The target is an Ecp2 effector protein-like domain-containing protein from Dikarya.

Target sequence: MLASVNAAPTTPNRSILKSVNDCGDSSFVGQTNGGSPLISDCQIIQKNIAGGGTWTTGSGSQRQLVQFGTCALGVTVENGLAKVGNQDIIDLINSSIQMFGSGGRVAAKGTMPCQGALGGTSTVDWAIYTN

Starting minibinder sequence: QLDIYDVFKNKKEIVDTGKLKLVLKGDNGVVYAEVFAKGLSDEEAEKLAKKEIKKILKKYGLDPKDYTFTAEINPNGKNDSGNPWFVIIIQKKQ

A model of the two together, with the target as the first chain:
């Protein structure tokens, strides 16, 4: 099952595709092992969210933003209310695969500054992990 | 006069009705509710969540008419089951 079947398009329309960047440069720490998500599942996440969007998430425990099959990406916001854009997630997945992909699998984590929902900057800890 | 952030900065209010779970809190100058729903559309979840938030505000002596309730809904960002998950930001009207 596709994890993000929440918004099936009724007609193709280039005007509904939007690349949203709410975050700056991230650090990266590799975590890939034999139990890690399949790269192919992580790439389906990218396709499912290509139409745009922003996740707004508060501080506290980790929040799983996106998932498909074996792959999930979640965030822990350190303070306040952070925005994370669809392109931020796509870029994190691409970079993690490039840096740490092995045996068809990938896992990683890092920290990035993201736009605060009411202004300012929120620090966001993210991770790609098994769903 | 009560400041909504001062009310909620060290406090969580949790509502769980089975179909709707809502956690209202304040952090870093922002008051917001995290909304998790099951078996509801985004629109139904938003309406129900706003109703529950208004009850909470009244509980603490705050008049809901003084506030805006802005839902941050991402149609591409649902959980695995397609259930709504989003945030409502609560701000004092100018």

All structures and binding outcomes here are computed predictions, and none comes from an assay.

The first mutant is Y32L/E72L. On the binder's third strand, Tyr32 lies against target Gly58 and Leu81 and hydrogen bonds to the Ser59 backbone, while Glu72, on the fourth, rests on target Thr56. Predicted binding is greatly reduced, with no reliable placement of the binder. Leucine may be too small to stand in for the ring, though either replacement could be responsible.

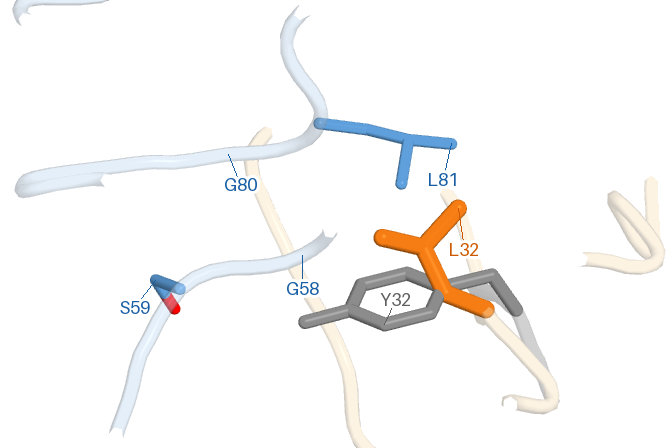
Y32L overlaid on the earlier pose near Gly58, Ser59 and Leu81, with the old side chain gray, the new one orange and target residues blue. Each close-up shows one of several predicted models, with close polar atoms joined by dashes; the text goes by what most predictions agree on, which may be fewer bonds.

Y32R changes only the tyrosine that covers target Gly58 and Leu81. The mutant scores far below the starting design and has no dependable bound position. A flexible, charged side chain is probably a poor cover for this largely nonpolar patch.

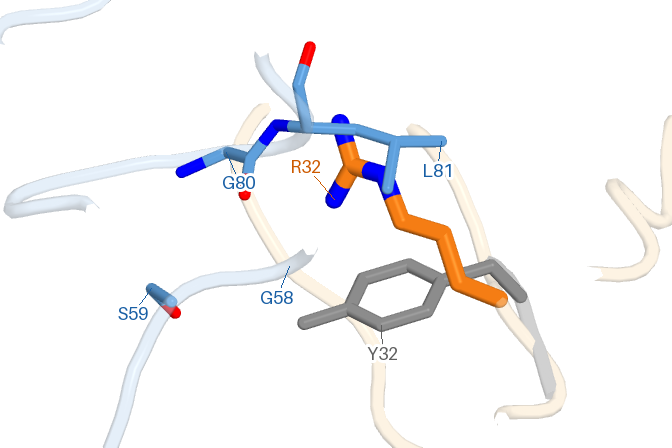
Y32R overlaid on the earlier pose near target Gly58, Ser59 and Leu81.

N74Y alters a binder loop residue that runs along target Gly53, Thr54 and Trp55, hydrogen bonding to the Thr54 backbone. The modelled interface deteriorates sharply, leaving the binding mode uncertain. A bulky ring likely cannot fit where the small amide meets the target's main chain.

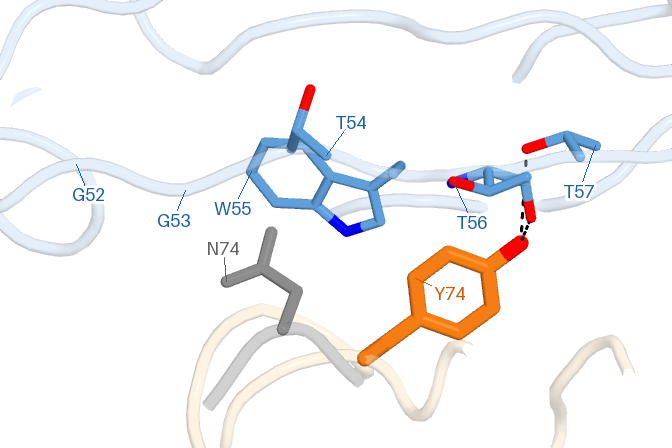
N74Y with target Gly53, Thr54 and Trp55.

Y32W/W85Y exchanges two aromatics: the binder's Tyr32, over target Gly58 and Leu81, and its loop residue Trp85, against target Arg63 and Leu65. Predicted binding is improved, and this mutant becomes the current lead. In a shifted pose, Trp32 covers Gly58, Ser59 and Leu81 without the old hydrogen bond, and Tyr85 meets Thr57 and Arg63. The broader ring at 32 may suit the flat surface that glycine offers, but the two contributions cannot be separated.

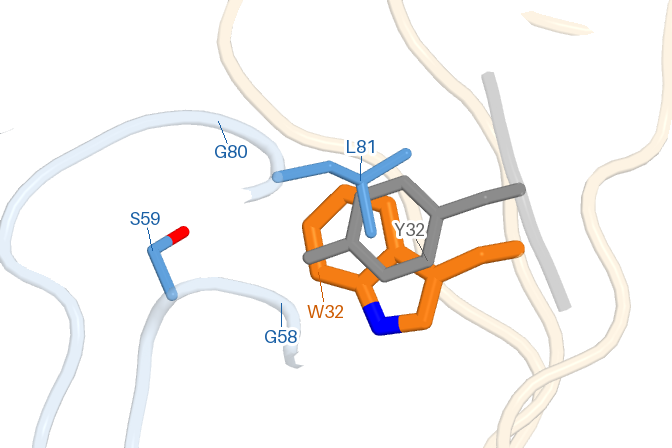
Y32W with target Gly58, Ser59 and Leu81.

In D27E/N76G, the binder's second-strand Asp27 starts out hydrogen bonded to target Ser59 and the Gly80 backbone, and its loop residue Asn76 to the target's Gly51 backbone. Predicted affinity decreases. The pose moves, and Glu27 keeps both bonds while Gly76 has no lasting contact. A looser loop is a plausible cause, although the longer acid could also matter.

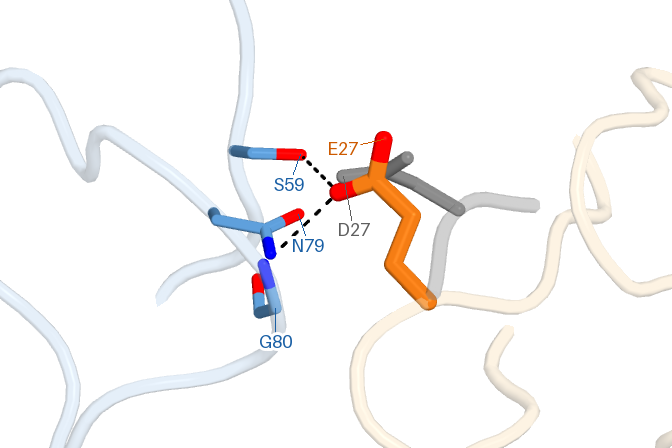
D27E with target Ser59, Asn79 and Gly80.

E72N/N79D replaces binder Glu72, which rests on target Thr56, and binder Asn79, a loop residue that only grazes target Asn48. Predicted binding is essentially unchanged, so the current lead stays. Asn72 adds a hydrogen bond to Thr56, and Asp79 makes no persistent contact. Both positions seem to tolerate these polar substitutes.

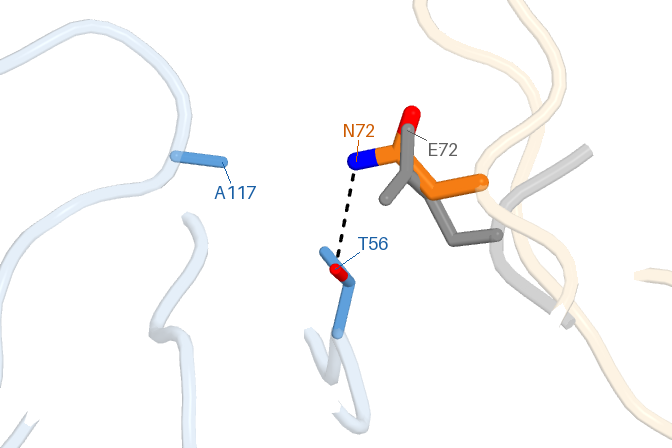
E72N with target Thr56 and Ala117.

K25R/V30K involves two binder strands. Lys25 hydrogen bonds to the target's Ser59 backbone, close to the similarly charged Arg63, and Val30 sits against target Leu81 and Leu118. The modelled interaction gets much weaker, and no trustworthy complex emerges. Burying lysine against two leucines is probably costly, though arginine near Arg63 may contribute.

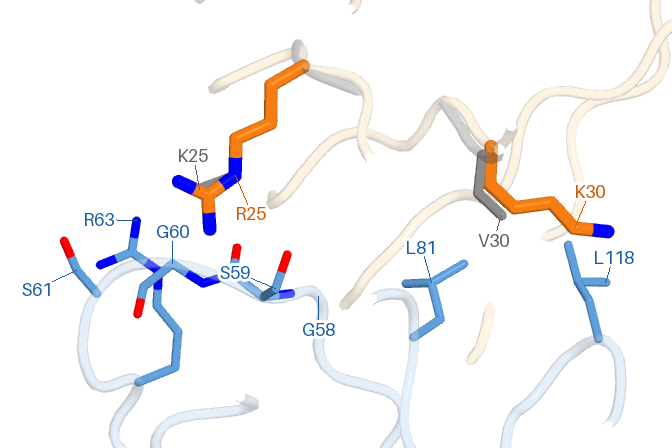
K25R/V30K overlaid on the earlier pose near target Ser59, Arg63, Leu81 and Leu118.

E72N next appears alone, again replacing the glutamate beside target Thr56. It scores about level with the current lead and is not kept. Asn72 hydrogen bonds to Thr56, and binder Tyr85 gains a bond to target Thr57. Such bonds may do little more than replace those otherwise made with water.

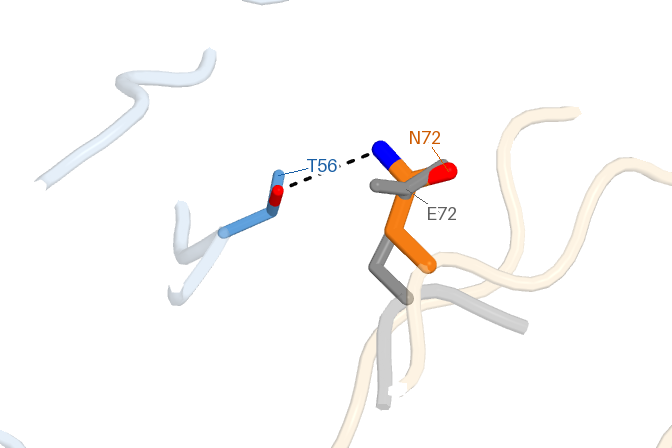
E72N with target Thr56.

E34K reverses the charge of a third-strand binder residue that forms a salt bridge with target Arg63. Predicted affinity decreases steeply, and the binder cannot be placed with confidence. The likely reason is that attraction to the arginine turns into repulsion.

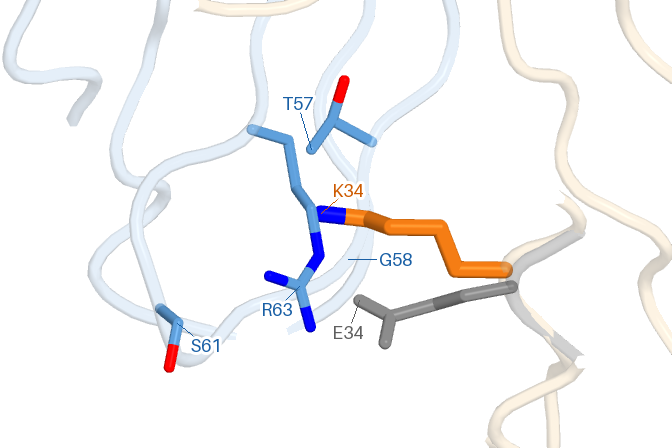
E34K overlaid on the earlier pose near target Ser61 and Arg63.

L62F/G77Q changes two binder loop residues: Leu62 has no regular contact with the target, and Gly77 just brushes target Trp55. The modelled interface improves, making this the current lead. Phe62 still makes no steady contact, but Gln77 lies against Trp55 and Leu65 and hydrogen bonds to Thr57 and the Thr56 backbone. As the pose shifts, binder Asn76, Lys78 and Asn79 engage target Gln67, Gln64 and Arg63 respectively, while binder Phe36 leaves Arg63. Glutamine plausibly anchors the loop, though an indirect effect of Phe62 is not excluded.

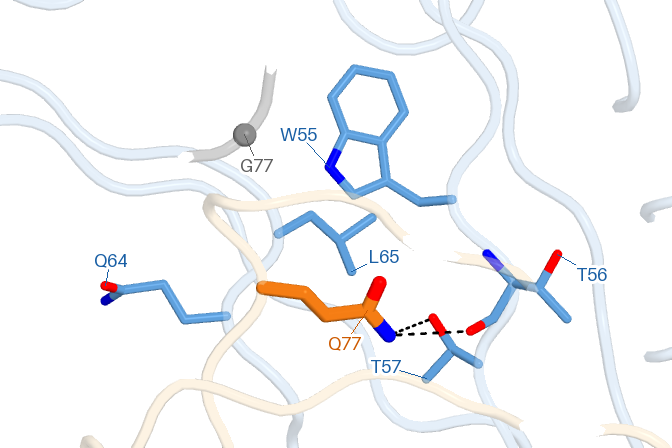
G77Q with target Trp55, Thr56, Thr57 and Leu65, the old binder overlaid on the new pose.

E34Q/D80Q neutralizes two binder acids, Glu34, paired with target Arg63, and the loop residue Asp80, hydrogen bonded to target Ser61. This mutant scores far below the current lead, without a convincing bound arrangement. Glutamine cannot form the salt bridge, which could explain the drop, but the change at 80 may share the blame.

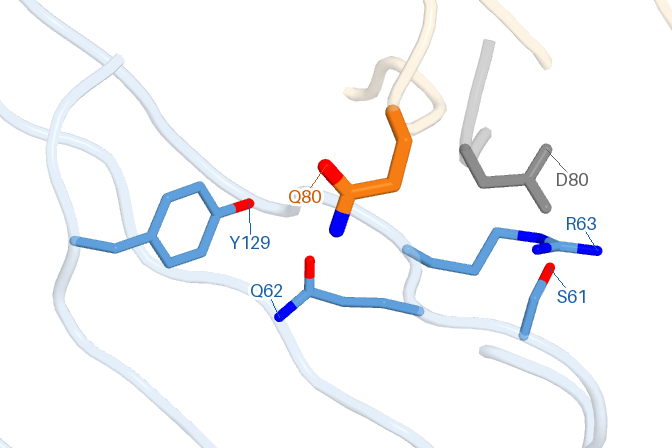
D80Q overlaid on the earlier pose near target Ser61, Gln62 and Arg63.

I89Y puts a ring on the binder's fifth strand, where isoleucine contacts target Leu81 and Leu118. Predicted binding is reduced. Tyr89 reaches the same leucines, but binder residues 77 to 79 lose their links to the target's Thr56 backbone, Gln64 and Arg63. The extra bulk may tilt the binder enough to loosen that loop.

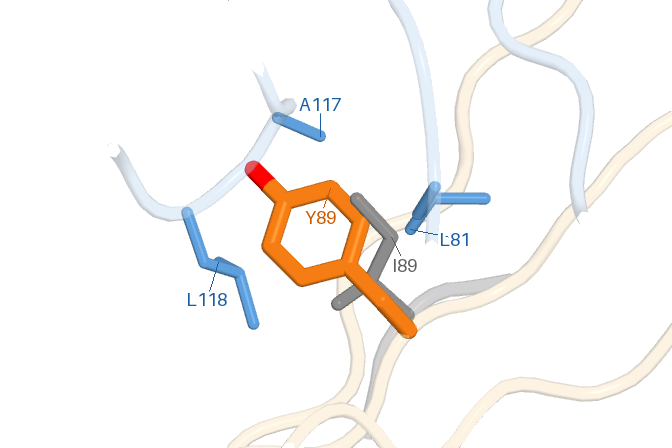
I89Y with target Leu81, Ala117 and Leu118.

D27M replaces the binder aspartate that touches target Asn79 and Gly80 and hydrogen bonds to Ser59 and the Gly80 backbone. Predicted affinity holds roughly steady, and the current lead is retained. Met27 stays against Asn79 and Gly80 without either bond, and some contacts elsewhere rearrange. Those bonds appear dispensable when a flexible side chain occupies the space.

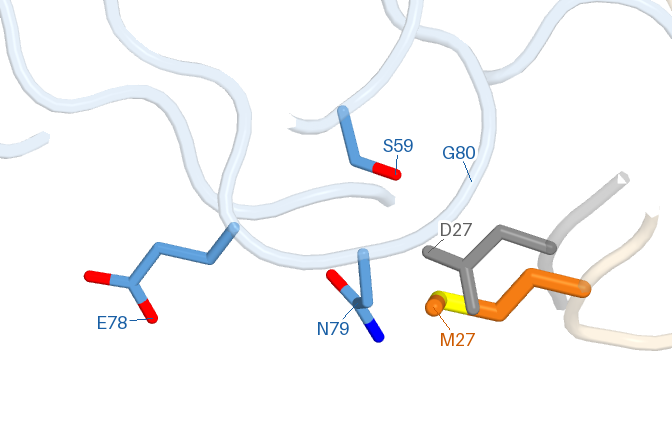
D27M with target Ser59, Asn79 and Gly80.

D27I/D80S changes the same binder aspartate, beside target Ser59 and Gly80, together with binder Asp80, which bonds to target Ser61. The modelled interface deteriorates severely, and no settled pose is found. Since methionine is tolerated at 27, the lost bonds there are an unlikely explanation. Isoleucine's branching or the loss of Asp80 is more plausible.

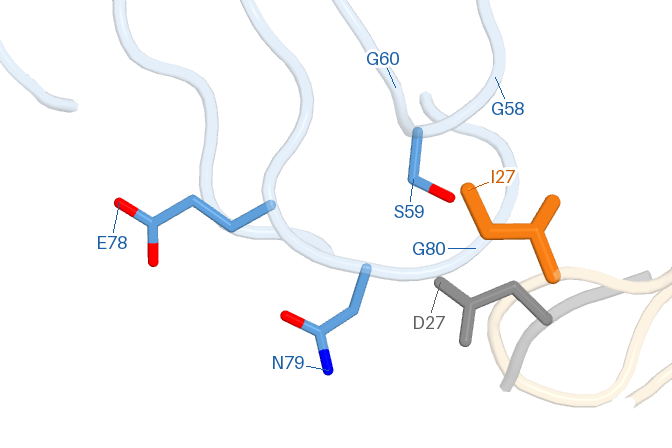
D27I overlaid on the earlier pose near target Ser59, Asn79 and Gly80.

W32R/E34Q alters neighbors on the binder's third strand: Trp32 covers target Gly58, Gly80 and Leu81, and Glu34 pairs with target Arg63. Predicted binding is strongly reduced, and the binder's position becomes unreliable. Arginine at 32 was already damaging alone, and here it probably compounds the loss of the salt bridge.

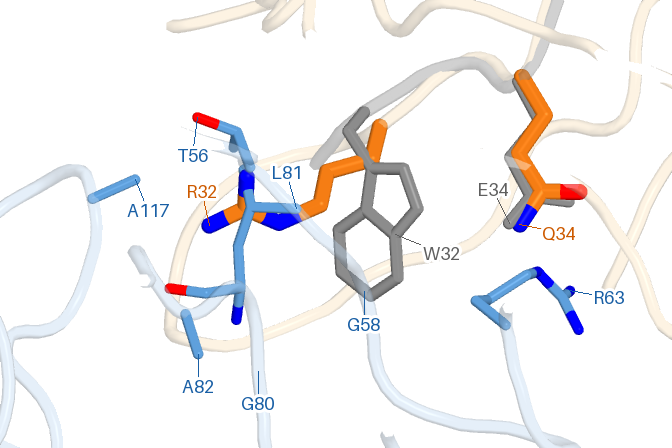
W32R/E34Q overlaid on the earlier pose near target Gly58, Arg63 and Leu81.

I73E adds a charge at a binder loop position with no sustained target contact. The modelled interaction gets weaker. Glu73 only skims target Thr54. Binder Glu72 and Asn74 gain hydrogen bonds to target Thr56, but binder Gln77 and Lys78 lose theirs to the Thr56 and Gln64 backbones. Isoleucine may help hold the loop in shape.

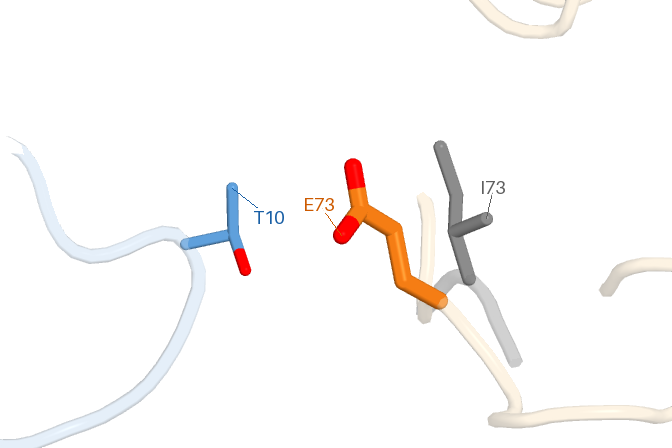
I73E with target Thr10.

F36Y adds a hydroxyl to a third-strand binder residue that has no consistent target contact in the current lead. Predicted affinity increases, and the mutant takes over as the current lead. Tyr36 makes only marginal contact with target Arg63. A polar tip may suit that charged neighbor, but the contacts do not really explain the gain.

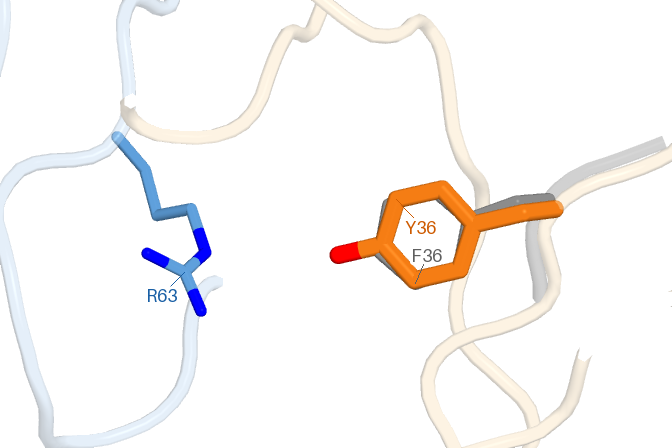
F36Y with target Arg63.

Q77N shortens the binder glutamine that lies against target Trp55 and Leu65 and bonds to the Thr56 backbone. It scores below the current lead. Asn77 retains only the Trp55 contact, although binder Lys78 now touches target Gln67. The amide apparently needs glutamine's extra methylene to span the site.

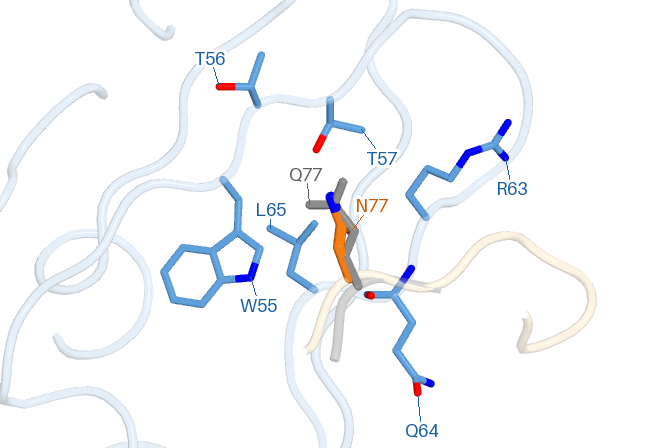
Q77N with target Trp55, Thr56 and Leu65.

N79E/Y85F changes two binder loop residues that both lean on target Arg63. Predicted binding is reduced. Phe85 keeps its contact, but Glu79 hardly reaches the arginine despite its opposite charge. The pose shifts, and binder Tyr36 gains a hydrogen bond to Arg63 while binder Asn76 and Gln77 lose theirs to target Gln67 and Thr56. Either replacement could have unsettled the loop.

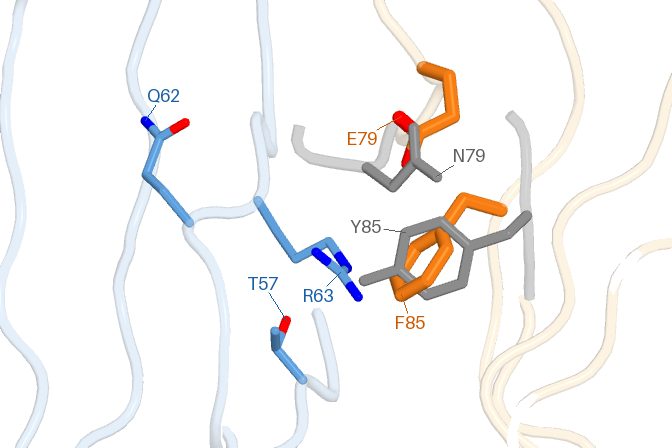
N79E/Y85F with target Thr57, Gln62 and Arg63.

The best design overall carries Y32W/F36Y/L62F/G77Q/W85Y. It scores far above the starting design, and its interface is predicted with confidence.

Final sequence: QLDIYDVFKNKKEIVDTGKLKLVLKGDNGVVWAEVYAKGLSDEEAEKLAKKEIKKILKKYGFDPKDYTFTAEINPNQKNDSGNPYFVIIIQKKQ

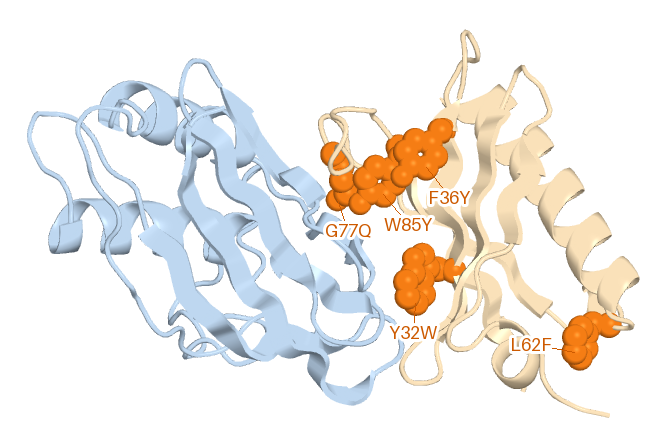
The final complex, with the target pale blue, the binder pale orange and side chains that differ from the start as orange spheres.

For this target, the predictions favor a nonpolar strand surface flanked by well-placed polar groups. Binder position 32 does best with a broad aromatic over target Gly58 and Leu81, while compact Val30 and Ile89 cover target Leu81 and Leu118. Target Arg63 calls for an acid at binder position 34, with tyrosine nearby at 36 and 85. In the binder's loop, the predictions favor a small amide at 74 against the target's Thr54 backbone and glutamine at 77 reaching Trp55, Thr56 and Leu65. Binder Asp80, by target Ser61, is worth keeping, though it is only ever replaced alongside another residue. Binder positions 27 and 72 allow some variation, accepting methionine and asparagine respectively.

The predictions argue against positive charge facing the target's leucines or Arg63, bulky rings at binder positions 74 and 89, an acid at 73, and a shorter side chain at 77. Added hydrogen bonds do not by themselves improve predicted binding, and several weaker mutants gain new ones while losing the bond from binder Gln77 to the target's backbone.